Scientist: The target is a 3-demethylubiquinone-9 3-methyltransferase from Coriobacteriia, or possibly one domain of it.

Its sequence is: MRDNEHSQYQTVLPGDTGAPEYGELQHLVDGLFEDDPKRLVSKIDVLVRADIEGICGDLREVVDLLPGGRYTRRRLCDQMNSIITAHGWGYSYGTVY

The starting minibinder, 63 residues long, is: SMTLREKILQEKRKVLTAIHKEINKIFGELADNADGPGSLEGVEDAKDEVLEAFLRIVRAVLP

Co-folded model of the target and the binder:
């Protein structure tokens, strides 16, 4: 298969050519819900946690672009994945669950 | 040996972690005791405002 009409959605295997920060958003999400899996988190909770974990660059933009409001884990992951996909970052940074 | 910048970043993370945990605990207890949906929303809004002010201050002092 040659590089052709396939879009920027081509998936690359983890650990192959992803960015050094691959998996950092997953660690962020896991940390937010570790003590209380049913809690709602606000955008500011995510922003504070991102500062704690040193989230920078493109991944910081994902957090900054979150709409205001409160999120379940599922809704937070869906919103983050929407932002990641819109930027074509799934290859570099992965998605979250 | 850590550089001065690395020591500052380590202390920033410790402060953020400790205060974020304590604020969530305090407001979590207030939320558990809230009388109805309006009072609960008020507690959660107050928590968010406190965290926003805190993060703004920490970023200004420990960039």
């Amino acid at each position: 298969m040659r590089d052709n009409e396939h879009s920027q959605y081509q998936t690359v295997l983890p650990g192959d050519t992803g960015a050094p920060e691959y998996g950092e958003l997953q660690h962020l999400v896991d940390g937010l819900f570790e003590d209380d899996p049913k809690r709602l988190v606000s955008k500011i909770d995510v922003l504070v946690r991102a500062d704690i974990e040193g989230i920078c660059g493109d991944l910081r933009e994902v957090v900054d672009l979150l709409p205001g409001g409160r999120y379940t884990r599922r809704r937070l992951c869906d919103q983050m994945n929407s932002i990641i996909t819109a930027h074509g970052w799934g290859y570099s940074y992965g998605t979250v669950y | 040996s850590m550089t001065l910048r690395e020591k500052i970043l380590q202390e920033k993370r410790k402060v953020l972690t400790a205060i974020h945990k304590e604020i969530n605990k305090i407001f979590g207890e207030l939320a558990d005791n809230a009388d109805g949906p309006g009072s609960l929303e008020g507690v959660e809004d107050a928590k968010d405002e406190v965290l926003e002010a805190f993060l703004r201050i920490v970023r200004a002092v420990l960039p």

What site does it face?

Colleague: A mostly helical one. The target's Ile44, Leu47, Val48 and Ile52 form a hydrophobic patch among the charged Asp45, Arg49 and Asp51, while its loops supply Arg39, Leu40, Ser42 and Arg70. The binder lays two helices against this surface. All the structures, and every gain, loss or tie in binding, are computed rather than measured.

Scientist: Let's compare each step with the best design so far, the template. What would you expect from Thr17→Tyr, in the binder's first helix?

Colleague: Expect stronger binding, probably. Threonine only grazes the target's Ile52, whereas tyrosine rests against its Arg49. An aromatic ring offers a broad face to an arginine, which may explain the gain, though other contacts shift too, including a new hydrogen bond from binder Asn24 to target Asp45. This variant becomes the template.

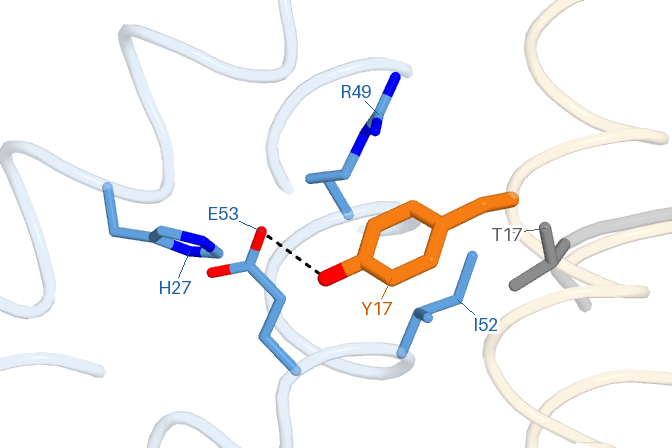
Thr17→Tyr, with the old side chain gray, the new one orange, and target residues including Arg49 and Ile52 blue. Dashes in these pictures mark polar contacts in a single prediction; the text goes by what most predictions agree on, which may be fewer bonds.

Scientist: Would Arg59→Lys, in the second helix, bind better or worse than the template?

Colleague: Neither; the prediction is about the same. Lysine gives up arginine's packing against target Asp51 but keeps the salt bridge to it, and still sits near the like charge of target Arg60. Either positive side chain seems to serve. The template keeps arginine.

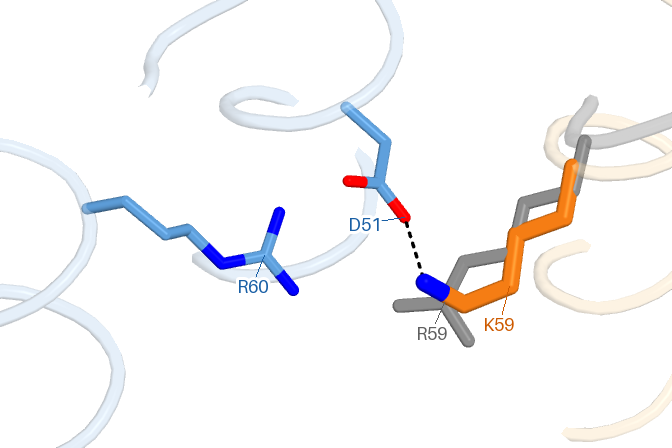
Arg59→Lys beside the target's Asp51 and Arg60.

Scientist: Assess whether Asn24→Ser, in the first helix, damages binding.

Colleague: It doesn't; predicted binding is stable. Asparagine lies against target Arg39 and hydrogen-bonds to target Asp45. The shorter serine bonds to that arginine instead, so one polar contact may be standing in for another. The template is unchanged.

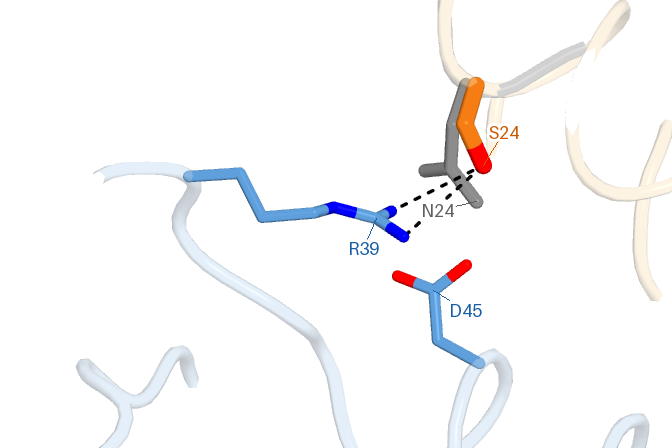
Asn24→Ser with the target's Arg39 and Asp45.

Scientist: Frankly, is Leu62→Glu, in the loop at the binder's end, bad news?

Colleague: Yes, modelled binding suffers. Leucine covers the target's Ile52, while glutamate loses that contact and brings a negative charge close to the target's Asp51. Lost hydrophobic packing and added repulsion are both plausible costs, and leucine stays.

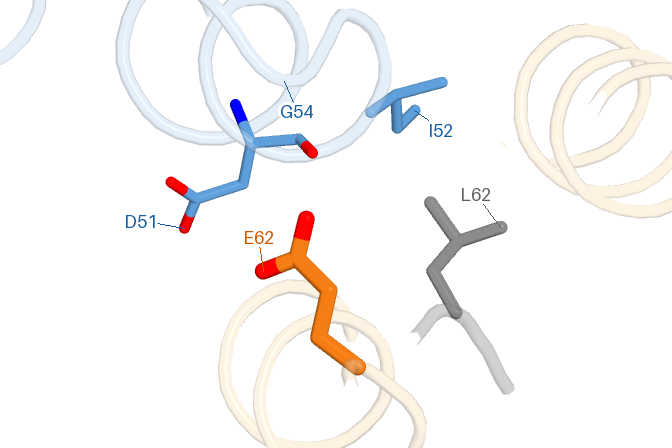
Leu62→Glu near the target's Asp51, Ile52 and Gly54.

Scientist: Suppose someone swaps in Phe54→Trp, on the second helix. Is that an upgrade?

Colleague: No, a large predicted downgrade. Both rings meet target Val48, so that contact doesn't explain it. Nearby, binder Val58 loses its packing against target Asp51, which suggests that the larger indole ring disturbs how the helix sits. The substitution is dropped.

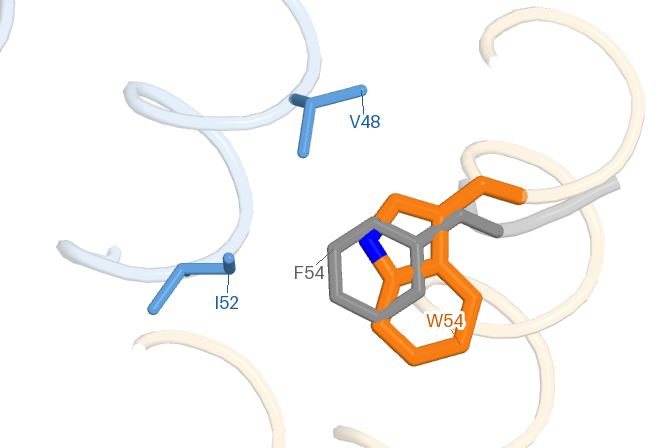
Phe54→Trp with the target's Val48 and Ile52.

Scientist: With Lys47→His in the second helix, would this become a poorer binder?

Colleague: No, it is expected to be about as good as before. Lysine forms a salt bridge with target Asp45, while histidine merely brushes target Arg70. Perhaps that bridge is worth little, or a new one between binder Lys21 and target Asp35 compensates. The template retains lysine.

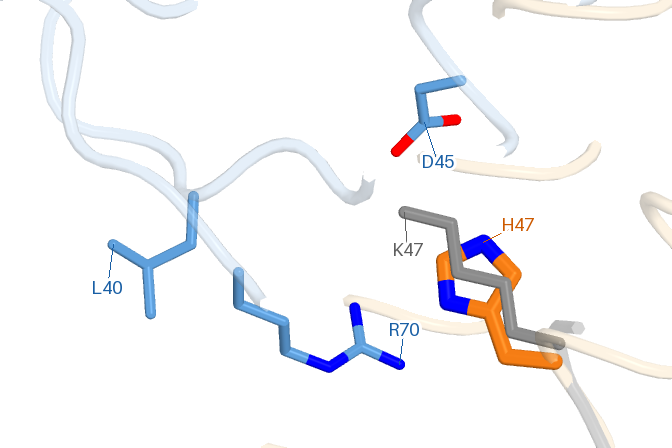
Lys47→His among the target's Leu40, Asp45 and Arg70.

Scientist: What should I expect from Leu51→Tyr, a turn further along that helix?

Colleague: Expect much weaker binding. Leucine fits against the target's Ile44 and Asp45. Tyrosine touches these and target Val48 as well, but the binder's His20 loses its packing against target Asp45, and its Asn24 loses a hydrogen bond there. The long, polar-tipped ring probably crowds the middle of the interface, so its extra contact is no advantage. Leucine remains.

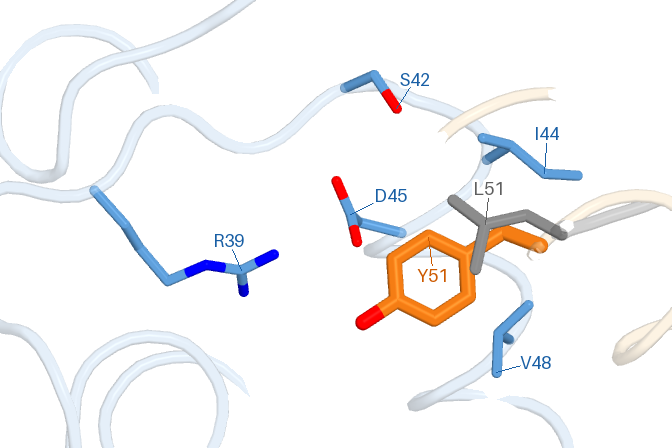
Leu51→Tyr with target residues including Ile44, Asp45 and Val48.

Scientist: Does the Phe54→Met variant bind better or worse than the template?

Colleague: About the same, as modelled. Methionine leans on target Val48 as phenylalanine does. This position apparently needs no aromatic ring, and a flexible hydrophobic chain may fit where tryptophan is too bulky. Phenylalanine stays in the template.

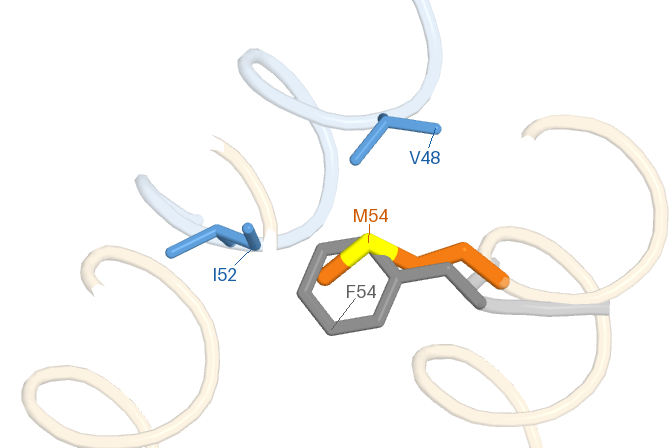
Phe54→Met beside the target's Val48 and Ile52.

Scientist: Tell me whether Glu52→Val, in the second helix, harms binding.

Colleague: It doesn't; computed binding holds steady. Glutamate lies against target Ile44, which the shorter valine hardly reaches. That contact seems to contribute little, and the template stands.

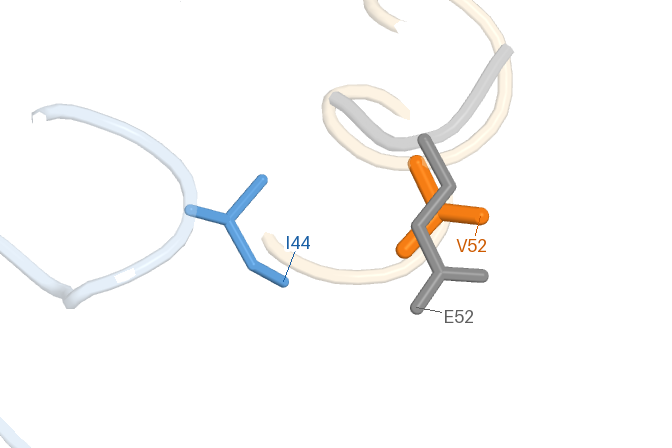
Glu52→Val next to the target's Ile44.

Scientist: Plainly put, is Val58→Trp, late in the second helix, bad news?

Colleague: Yes, predicted binding suffers badly. Either residue contacts the target's Asp51 and Ile52, but with tryptophan the binder's Arg13 and Leu62 both lose their hold on that isoleucine, including Arg13's hydrogen bond to its backbone. The big ring likely displaces neighbours that compact valine leaves room for. Valine is kept.

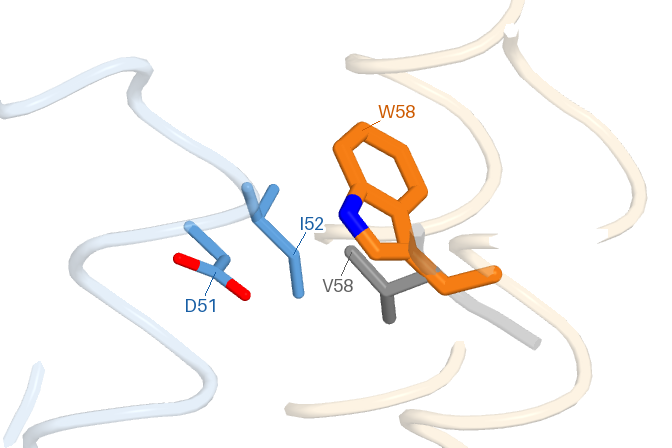
Val58→Trp with the target's Asp51 and Ile52.

Scientist: Would swapping in Glu44→Tyr, early in the second helix, be an upgrade?

Colleague: Yes, a predicted upgrade. Glutamate packs against target Arg70 and forms a salt bridge with it. Tyrosine keeps the packing and also reaches target Leu40, while binder Glu41 takes up a bridge to the arginine. The binder thus seems to gain hydrophobic contact without leaving that charge unpaired. Its His20 also picks up contacts with target Arg49. Tyr44 joins Tyr17 in the template.

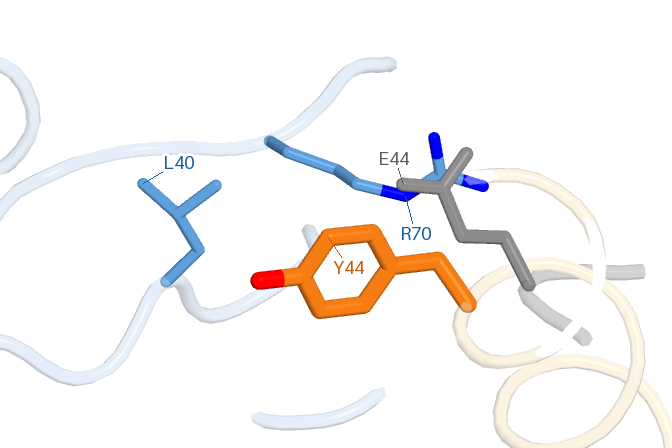
Glu44→Tyr beside the target's Leu40 and Arg70.

Scientist: Suppose Leu16→Ile is present in the first helix. Is the binder poorer?

Colleague: Yes, poorer by prediction. Both isomers touch target Ile52, but binder Arg13 stops packing there, and binder His20 loses its contacts with target Arg49. Isoleucine branches right next to the backbone, which may unsettle the fit of this helix. The template keeps leucine.

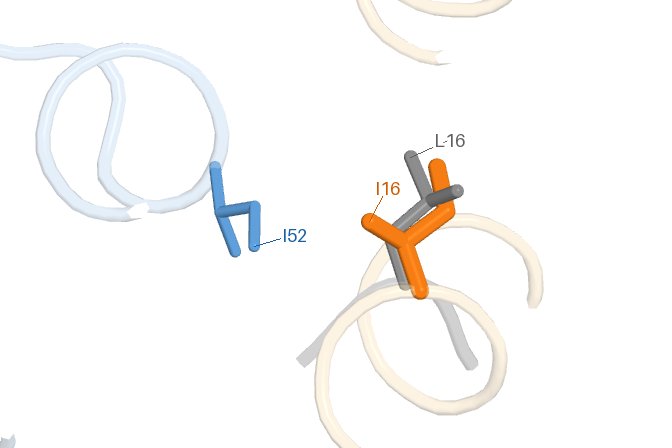
Leu16→Ile with the target's Ile52.

Scientist: What would you expect if Phe54→Ile were applied?

Colleague: Expect roughly unchanged binding. Isoleucine makes no lasting contact with the target, but binder Leu16 now meets target Val48, perhaps covering for the missing ring. Position 54 appears to tolerate a smaller hydrophobic residue far more readily than a larger one. The substitution isn't carried forward.

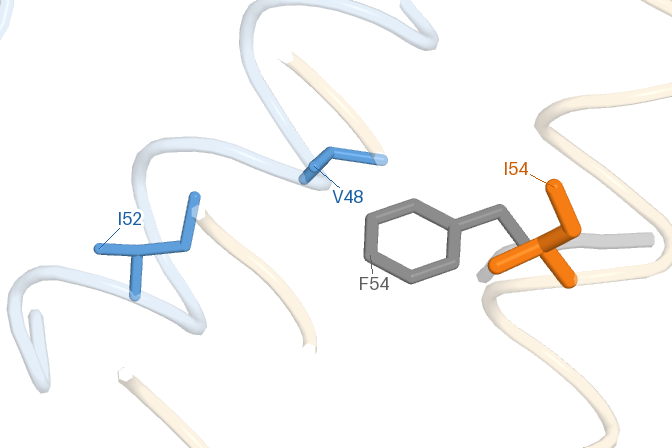
Phe54→Ile near the target's Val48 and Ile52.

Scientist: And would Leu16→Phe bind better or worse than the template?

Colleague: Neither, in the prediction. Phenylalanine takes over leucine's contact with target Ile52, and nothing else shifts. Since a larger residue is accepted, isoleucine's trouble here is more likely shape than size. Leucine stays.

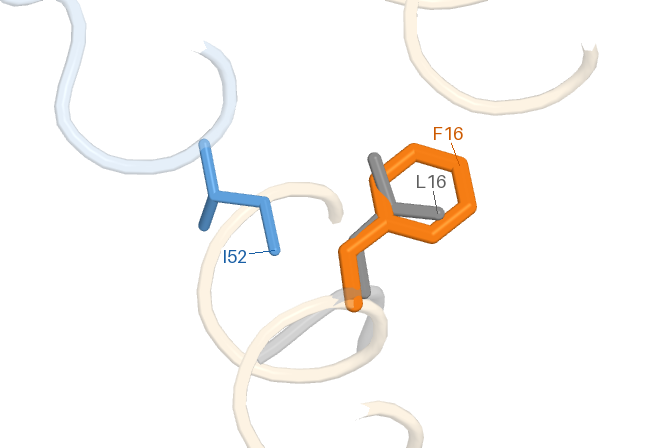
Leu16→Phe next to the target's Ile52.

Scientist: Assess whether Glu52→Arg, in the second helix, hurts binding.

Colleague: It doesn't; predicted binding stays level. Arginine lies against target Ile44 just as glutamate does. With both a reversed charge and a neutral valine tolerated, charge seems to matter little at this binder position. The template keeps glutamate.

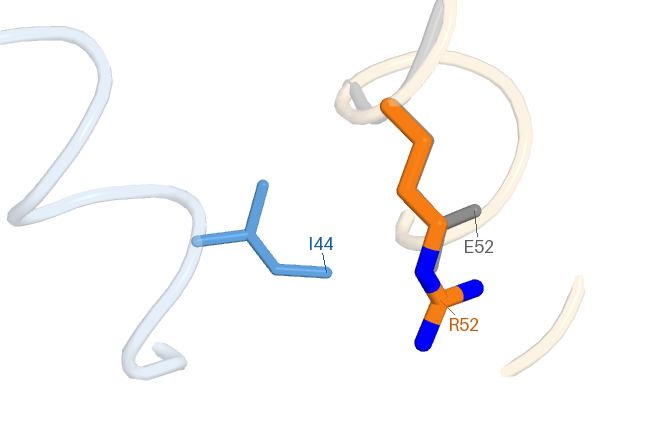
Glu52→Arg beside the target's Ile44.

Scientist: Honestly, is His20→Gln, in the first helix, bad news for binding?

Colleague: Yes, modelled binding weakens. Histidine hydrogen-bonds to the target's Asp45 and Arg49 and nestles against both, as well as its Val48. Glutamine still touches the valine and bonds to the arginine and to the aspartate's backbone, but no longer packs against either charged residue. The flat ring probably provides a fit that hydrogen bonds alone can't replace. Histidine is retained.

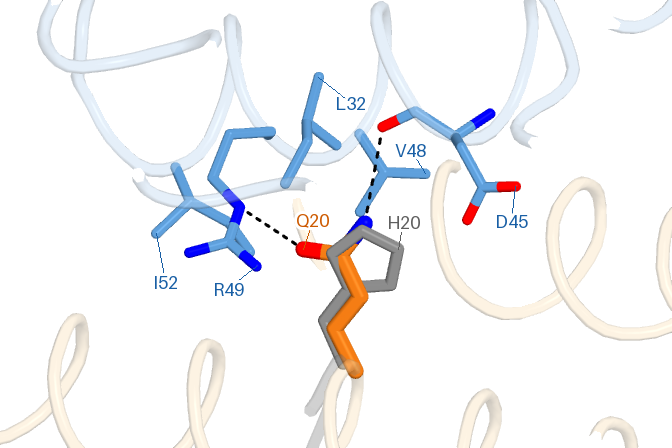
His20→Gln with target residues including Asp45, Val48 and Arg49.

Scientist: Suppose Asn24→Trp is swapped in. Would that be an upgrade?

Colleague: No, the prediction is more of a wash. In this template asparagine just rests on target Arg39. Tryptophan spreads across the target's Leu32, Arg39, Asp45 and Arg49 and hydrogen-bonds to the aspartate, while binder Tyr17 and Leu51 lose some of their former contacts. It isn't clear from the contacts why the wider footprint earns nothing. The template stays as it is.

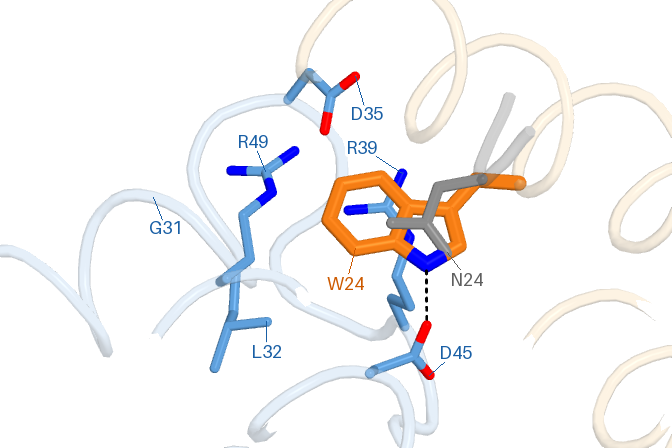
Asn24→Trp with target residues including Leu32, Arg39, Asp45 and Arg49.

Scientist: Which design comes out best overall?

Colleague: The one carrying Thr17→Tyr/Glu44→Tyr. It is predicted to bind far better than the start, and its interface is modelled with confidence.

Its sequence is: SMTLREKILQEKRKVLYAIHKEINKIFGELADNADGPGSLEGVYDAKDEVLEAFLRIVRAVLP

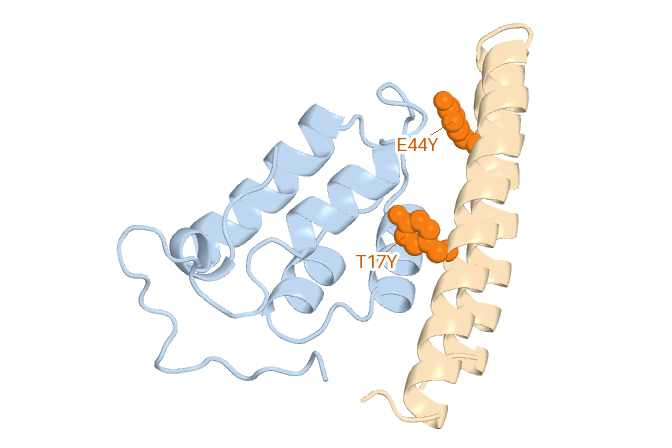
The final complex, with the target pale blue, the binder pale orange, and the side chains from Thr17→Tyr/Glu44→Tyr as orange spheres.

Scientist: So what does this target want from a binder?

Colleague: The predictions favor tyrosine at binder position 17, against the target's Arg49 and Ile52, and at 44, against its Leu40 and Arg70. They also favor histidine at 20, where the ring combines packing with hydrogen bonds to the target's Asp45 and Arg49.

Over the hydrophobic patch, they prefer side chains that fit without crowding: leucine at binder positions 51 and 62, valine at 58, leucine or phenylalanine at 16, and phenylalanine, methionine or isoleucine at 54. The binder's Arg13 and Leu55 also lie on that patch, and its Glu41, Asp45 and Asp48 pair with target Arg70, though no substitution tests these. Arginine or lysine at 59 suits target Asp51, and binder positions 24, 47 and 52 accept the alternatives tried.

What the predictions disfavor most is excess bulk in the binder, namely tyrosine at 51 and tryptophan at 54 or 58. They also argue against isoleucine at 16, glutamine at 20, and a negative charge at 62 beside the target's Asp51.